The surface this binder covers on a DUF2017 family protein from Microbacterium is made of helices and a loop containing proline and tyrosine, with hydrophobic patches set among arginines and acidic side chains. The binder is a helical miniprotein of 64 residues.

Target sequence: MELAEGEADYLTELLEQYRELVVSAPHHDPAVARLSPDAYPDDAEASAEFRRLTSDEVSERRFADLDVVLDLLRSRPSTASPGTPVTLRLDPVGQSAWLRALAGLRLVLATRIGIDDENPEAPGDPRYDVYEWLGYRQEMLLRSLEA

Starting binder: MDIVFFIVKHLSKYMSERSIVKLLKRNGASEKEVNVGKALYAKAAYLTEEEYEKGYELYLKKFR

Backbone model:
Amino acid sequence: MELAEGEADYLTELLEQYRELVVSAPHHDPAVARLSPDAYPDDAEASAEFRRLTSDEVSERRFADLDVVLDLLRSRPSTASPGTPVTLRLDPVGQSAWLRALAGLRLVLATRIGIDDENPEAPGDPRYDVYEWLGYRQEMLLRSLEA
Amino acid sequence: MDIVFFIVKHLSKYMSERSIVKLLKRNGASEKEVNVGKALYAKAAYLTEEEYEKGYELYLKKFR
């Protein structure tokens, strides 16, 4: 995976904020709800059951992925020159951790921006450009797994 | 097999949530089915096969 140095720094900052959200899991934060949404909005009992059946260790698994991803970013060779690509060598564990972390980060960012079924885009919001950029990086990673 | 769980289980790694929702709707998913798909998408990459199967069993009871 190749990143510009400034992109790597910015992604590190975003992932650190996302990891803090996963750890603190503040009860009233809508981003926390986005990571575990109600499957059955009209049936609180069914939604709670779905959450119970599918969530006991998901937060721990998210945190473990974020540790892997952040360790890779923080241990990367530092370049002195802005604009020099940062190359991350990913084994299968790192590849999977990156894919999952980017997907979760995009859900959190979508919540902060207000992206949902009825508002699928937010042109003019700089955070929407970041949201789309993360999606591009996720797709590039997926394509590199087949090479 | 139900289209919601098939699509999310097999395609969530390759597609954004927005793209998954579009695909579900194109395949005739109701608003209620889309809600299940979104809740599943948020966790799908982290679920074991057993957890996935338990979620599917609940879905079948709810929609059958």

Every structure and effect described here comes from a computational assessment of the modelled interface, not from measurement. Each trial alters the current lead, the best binder so far.

Q: What does p.Lys43Arg, in helix 3, do?

A: It is computed to be neutral. Arginine keeps lysine's hydrogen bonds to target Ser36 and Thr54 and reaches target Phe50, but its charge sits near target Arg51, possibly offsetting the new packing.

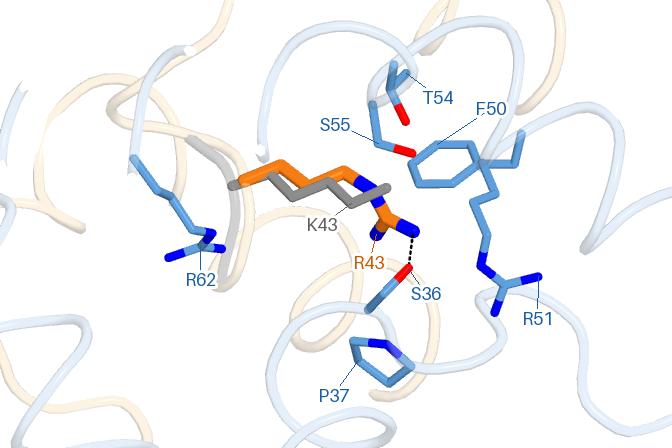
Swap p.Lys43Arg, with the old side chain gray, the new one orange, and target residues including Ser36, Arg51 and Thr54 blue. Only one of the repeated predictions is pictured each time, with dashes for its possible hydrogen bonds; a bond that most other predictions lack is treated as absent in the text.

Q: How do p.Arg18Lys, p.Leu40Ala and p.Lys62Glu, in helices 2, 3 and 4, fare together?

A: They are predicted to destabilize the complex, and no reliable pose emerges. The original residues contact target Pro120 and Glu132, Phe50, and Asp43, respectively. Glutamate may repel target Asp43 where lysine forms a salt bridge, but no swap can be singled out.

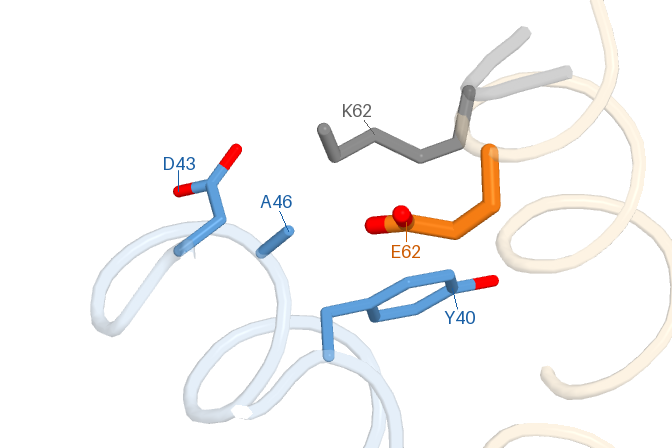
Swap p.Lys62Glu, overlaid on the earlier pose beside target Tyr40, Asp43 and Ala46.

Q: What follows from p.Val36Thr, p.Ala39Leu and p.Ala45Pro in helix 3?

A: Predicted stability hardly moves. Threonine loses valine's contact with target Tyr40, leucine retains only target Pro37, and proline still meets target Arg100. New contacts from binder helix 1 may compensate.

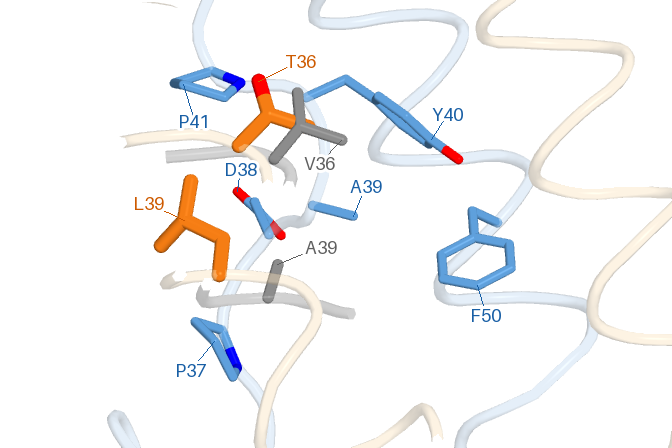
Swaps p.Ala39Leu and p.Val36Thr with target Pro37, Tyr40 and Phe50.

Q: Does p.Val21Tyr, in helix 2, matter?

A: The computed effect is negligible. Both side chains only graze target Asp117, so the ring apparently finds little to rest against.

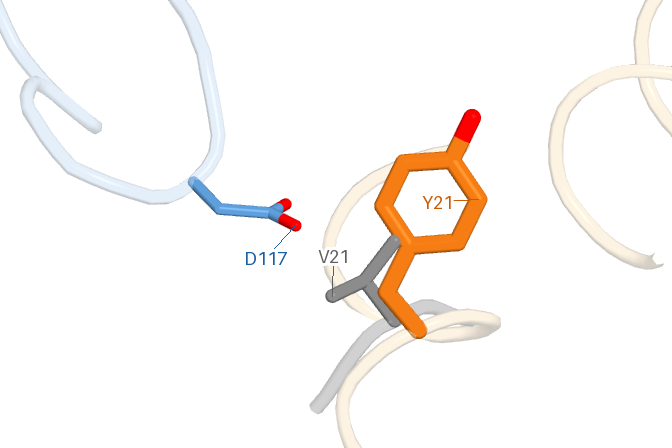
Swap p.Val21Tyr beside target Asp117.

Q: What about p.Val36Lys, in helix 3?

A: The prediction is essentially unchanged. Packing on target Tyr40 disappears, while binder Lys13 and Tyr14 gain contacts, suggesting that the valine is dispensable.

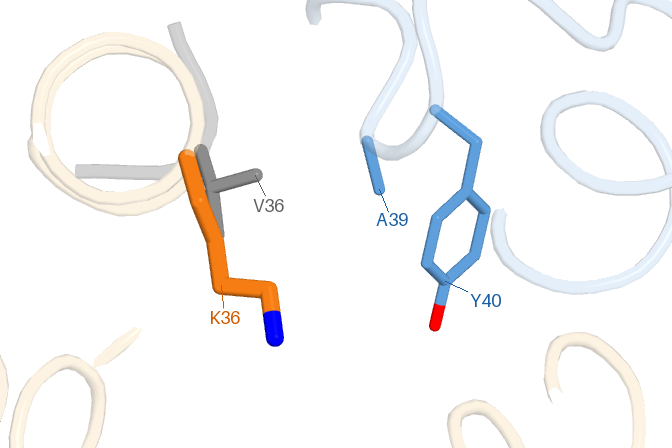
Swap p.Val36Lys near target Ala39 and Tyr40.

Q: How does p.Val36Ala do alongside p.Tyr59Phe and p.Phe63Tyr in helix 4?

A: The set is computed to be neutral. Alanine gives up target Tyr40, binder Phe59 gains a backbone hydrogen bond to it, and either ring at binder position 63 rests against it.

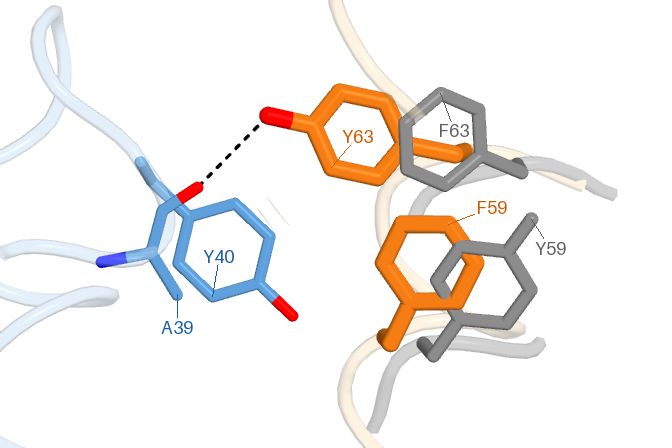
Swaps p.Phe63Tyr and p.Tyr59Phe with target Ala39 and Tyr40.

Q: What happens with p.Lys38Tyr and p.Lys43Ser in helix 3, plus p.Tyr59Ile?

A: This trial is computed to be unfavorable, and the binder's placement becomes uncertain. Tyrosine lacks the charge for a salt bridge to target Asp117, and serine may be too short to span target Ser36 and Thr54. Any of the swaps could contribute.

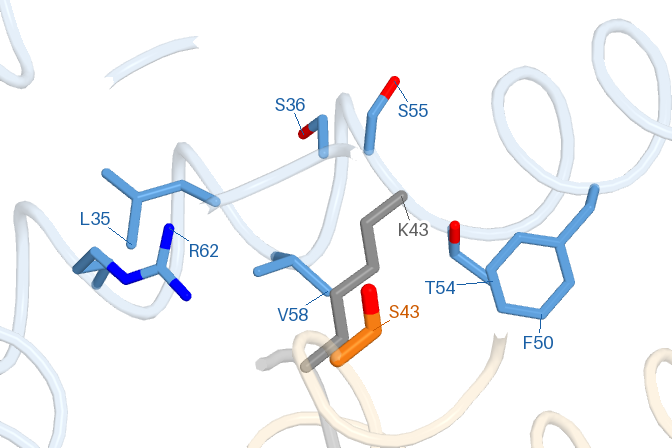
Swap p.Lys43Ser among target Ser36, Thr54 and Val58.

Q: What is the effect of p.Thr48Gln, in the loop between helices 3 and 4?

A: Modelled stability stays level. Glutamine packs against target Arg61, which threonine only brushes, but binder Arg18 loses its hydrogen bond to the backbone of target Pro120.

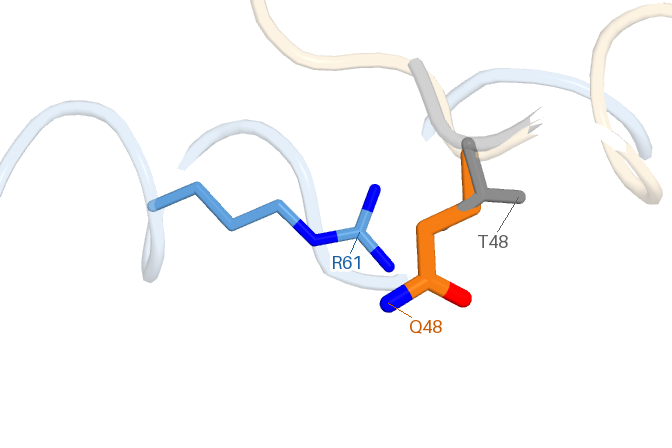
Swap p.Thr48Gln beside target Arg61.

Q: How does p.Gly55Val, in helix 4, fare?

A: It is predicted to stabilize the complex and enters the current lead. Glycine scarcely reaches target Phe50 and Thr54, whereas valine packs against the Phe50 ring, plausibly filling a hydrophobic gap. Valine also suits a helix somewhat better than glycine. Elsewhere, binder Lys13 and Tyr14 gain contacts, while binder Leu40 leaves that ring.

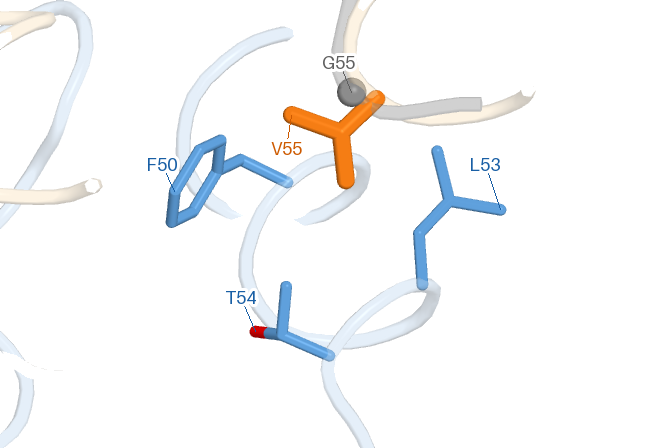
Swap p.Gly55Val with target Phe50, Leu53 and Thr54.

Q: What does p.Tyr59Leu do, one turn along helix 4?

A: It is computed to be unfavorable. Leucine gains packing and a backbone hydrogen bond with target Tyr40, which tyrosine merely skims, so local contacts do not explain the result. The cost may lie elsewhere, as binder Lys32 loses a salt bridge to target Asp42.

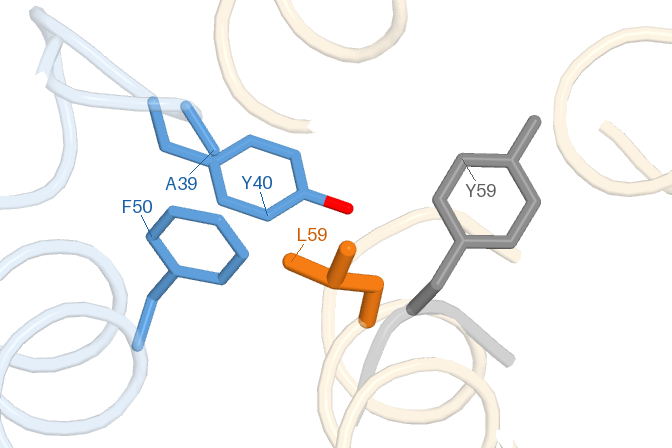
Swap p.Tyr59Leu near target Ala39, Tyr40 and Phe50.

Q: Does p.Lys38Ile, in helix 3, make a difference?

A: No appreciable change is predicted. The salt bridge to target Asp117 gives way to a glancing contact with target Pro37, so that charge pair seems optional.

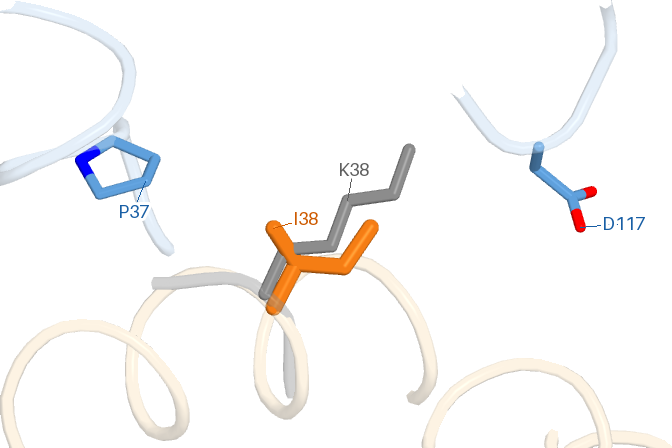
Swap p.Lys38Ile with target Pro37 and Asp117.

Q: What comes of pairing p.Ala42Trp, in helix 3, with p.Phe63Tyr?

A: The pair is computed to be favorable, and both are carried forward. Tryptophan keeps alanine's contacts with target Leu35 and Arg62 and adds the nonpolar target residues Pro37, Ala103 and Leu107. Binder position 63 stays on target Tyr40. Greater burial may help, although neither swap is tested alone.

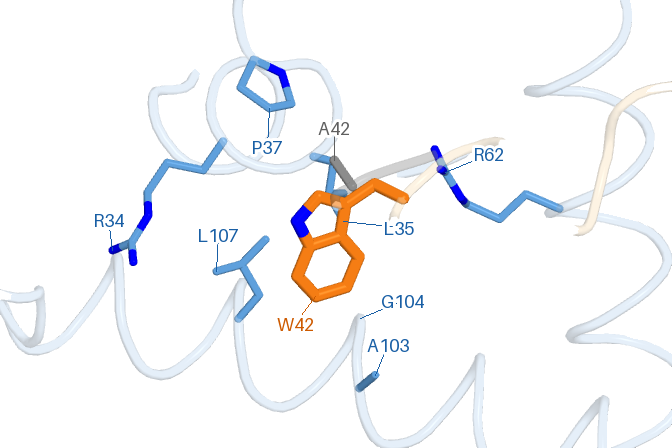
Swap p.Ala42Trp among target Leu35, Pro37, Ala103 and Leu107.

Q: How do p.Trp42Ala and p.Ala45Asn fare with p.Glu51Pro in helix 4?

A: Together they are predicted to stabilize the complex, and this variant becomes the current lead. Tryptophan's extra packing goes, asparagine keeps alanine's contact with target Arg100, and proline forfeits a salt bridge to target Arg61. These contacts do not account for the gain, though binder Lys13 picks up target Leu99 and Gln138.

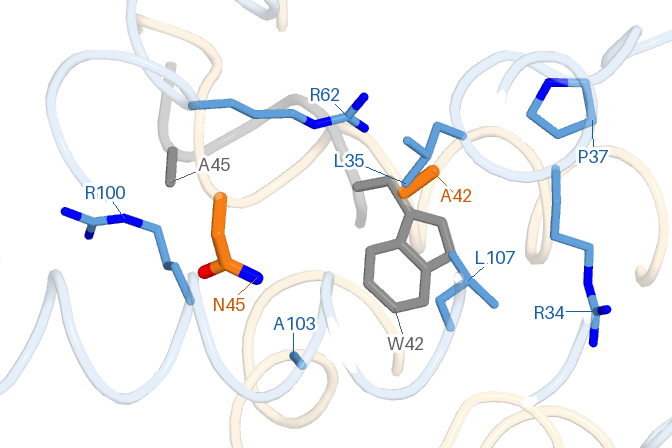
Swaps p.Trp42Ala and p.Ala45Asn with target Leu35, Arg62 and Arg100.

Q: What about p.Glu17Val, in helix 2?

A: It is predicted to destabilize the complex greatly, leaving no dependable pose. Glutamate pairs with target Arg34 and lies against target Leu107. Short, uncharged valine cannot supply that salt bridge, a likely reason for the loss.

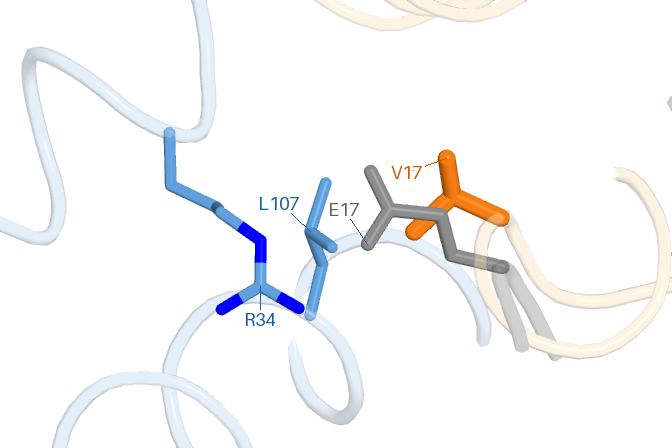
Swap p.Glu17Val, overlaid on the earlier pose beside target Arg34 and Leu107.

Q: What does p.Tyr46Gly do at the end of helix 3?

A: This swap is computed to be strongly unfavorable, and the binder cannot be placed with confidence. Tyrosine nestles among target Val58, Arg61, Arg62 and Arg100, and arginines make good partners for an aromatic ring. Glycine presumably empties that site and may loosen the helix.

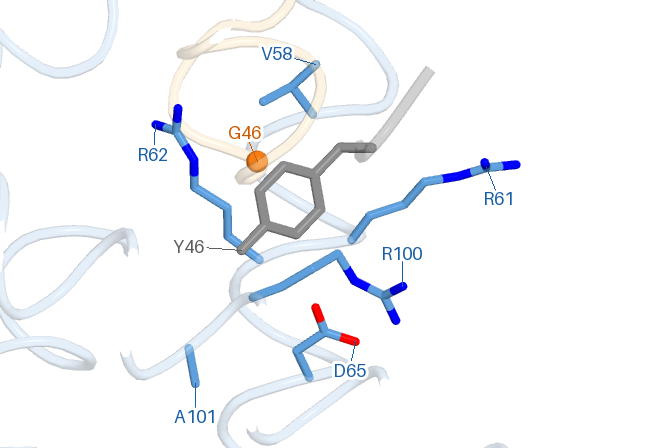
Swap p.Tyr46Gly, overlaid on the earlier pose among target Val58, Arg61, Arg62 and Arg100.

Q: How does p.Lys43Arg behave in the current lead?

A: Again it is computed to be neutral. Arginine keeps the hydrogen bond to target Thr54, bonds to the backbone of target Ser36 and Pro37, and adds packing on target Phe50. Repulsion from target Arg51 may cancel any benefit.

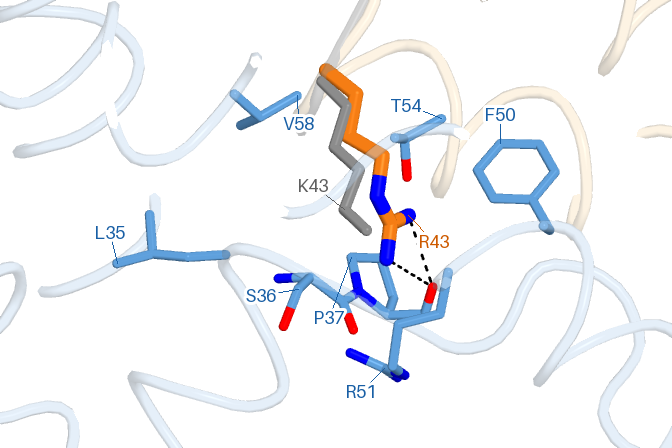
Swap p.Lys43Arg with target Ser36, Pro37, Arg51 and Thr54.

Q: What results from p.Lys43Met together with p.Leu58Val in helix 4?

A: A large destabilization is predicted. Methionine preserves lysine's packing but loses its hydrogen bonds to target Ser36 and Thr54. Valine falls short of leucine's packing on target Tyr40, Glu49 and Phe50. Either loss, or both, could be responsible.

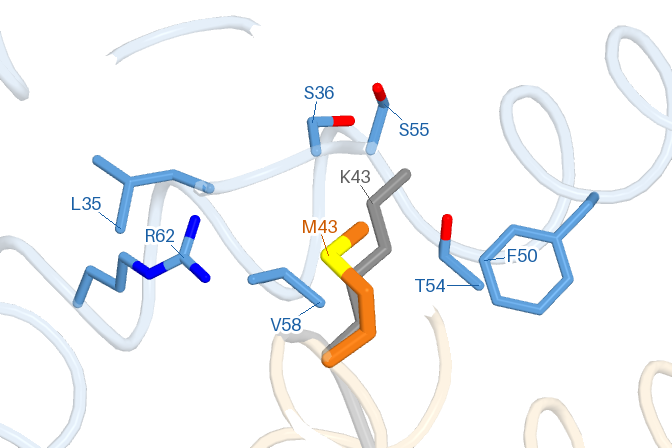
Swap p.Lys43Met among target Ser36, Phe50, Thr54 and Val58.

Q: What is the effect of p.Arg18Gln, in helix 2?

A: It is computed to be favorable and is kept. Arginine here only rests on target Pro120, while glutamine also hydrogen bonds to that residue's backbone and to target Tyr131. Its amide, both donor and acceptor, seems well matched to these partners. Binder Lys25 also gains a salt bridge to target Asp117.

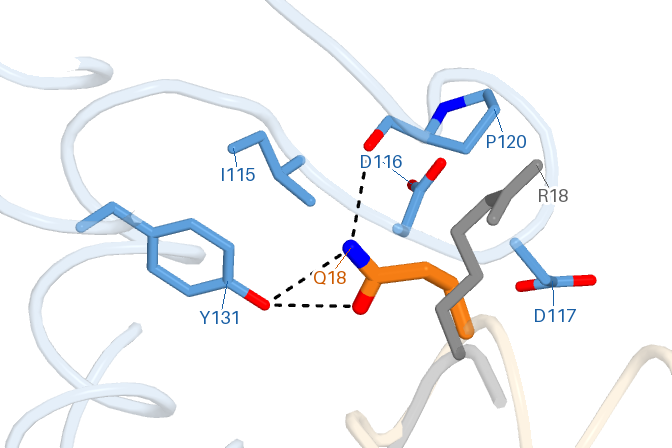
Swap p.Arg18Gln near target Asp117, Pro120 and Tyr131.

The best design overall carries p.Arg18Gln, p.Ala45Asn, p.Glu51Pro, p.Gly55Val and p.Phe63Tyr. It is computed to be far more favorable than the start, with a confidently modelled interface.

Final binder: MDIVFFIVKHLSKYMSEQSIVKLLKRNGASEKEVNVGKALYAKANYLTEEPYEKVYELYLKKYR

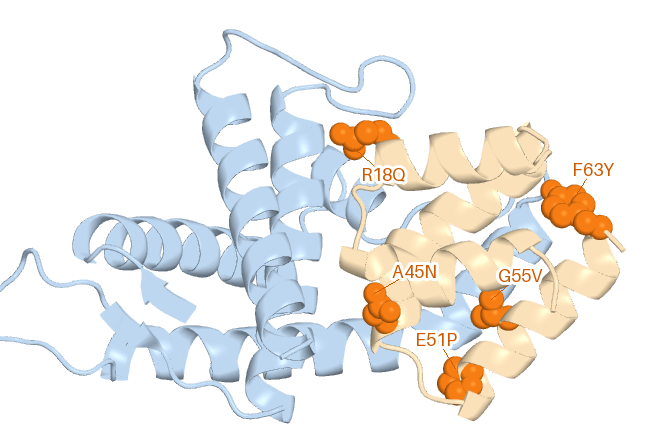
The final complex, with the target pale blue, the binder pale orange, and side chains that differ from the start as orange spheres.

Against this target, the predictions most clearly favor glutamate at binder position 17, facing target Arg34, and a large ring such as tyrosine at 46, among the target's arginines. They also favor a compact hydrophobic residue at 55 against target Phe50, and a neutral amide at 18 near target Pro120 and Tyr131. A long hydrogen bond donor at 43 and leucine at 58 look worth preserving, although that evidence comes from combined swaps. At 59, only aromatic residues appear in variants that hold their predicted stability.

Binder positions 21, 36, 38 and 48 each tolerate some change, and 42 needs no bulky ring, while the separate value of binder Asn45, Pro51 and Tyr63 is unresolved. The predictions argue against replacing the acid at 17 with valine, stripping the side chain from 46, placing leucine at 59, or removing the polar tip at 43 while shortening 58.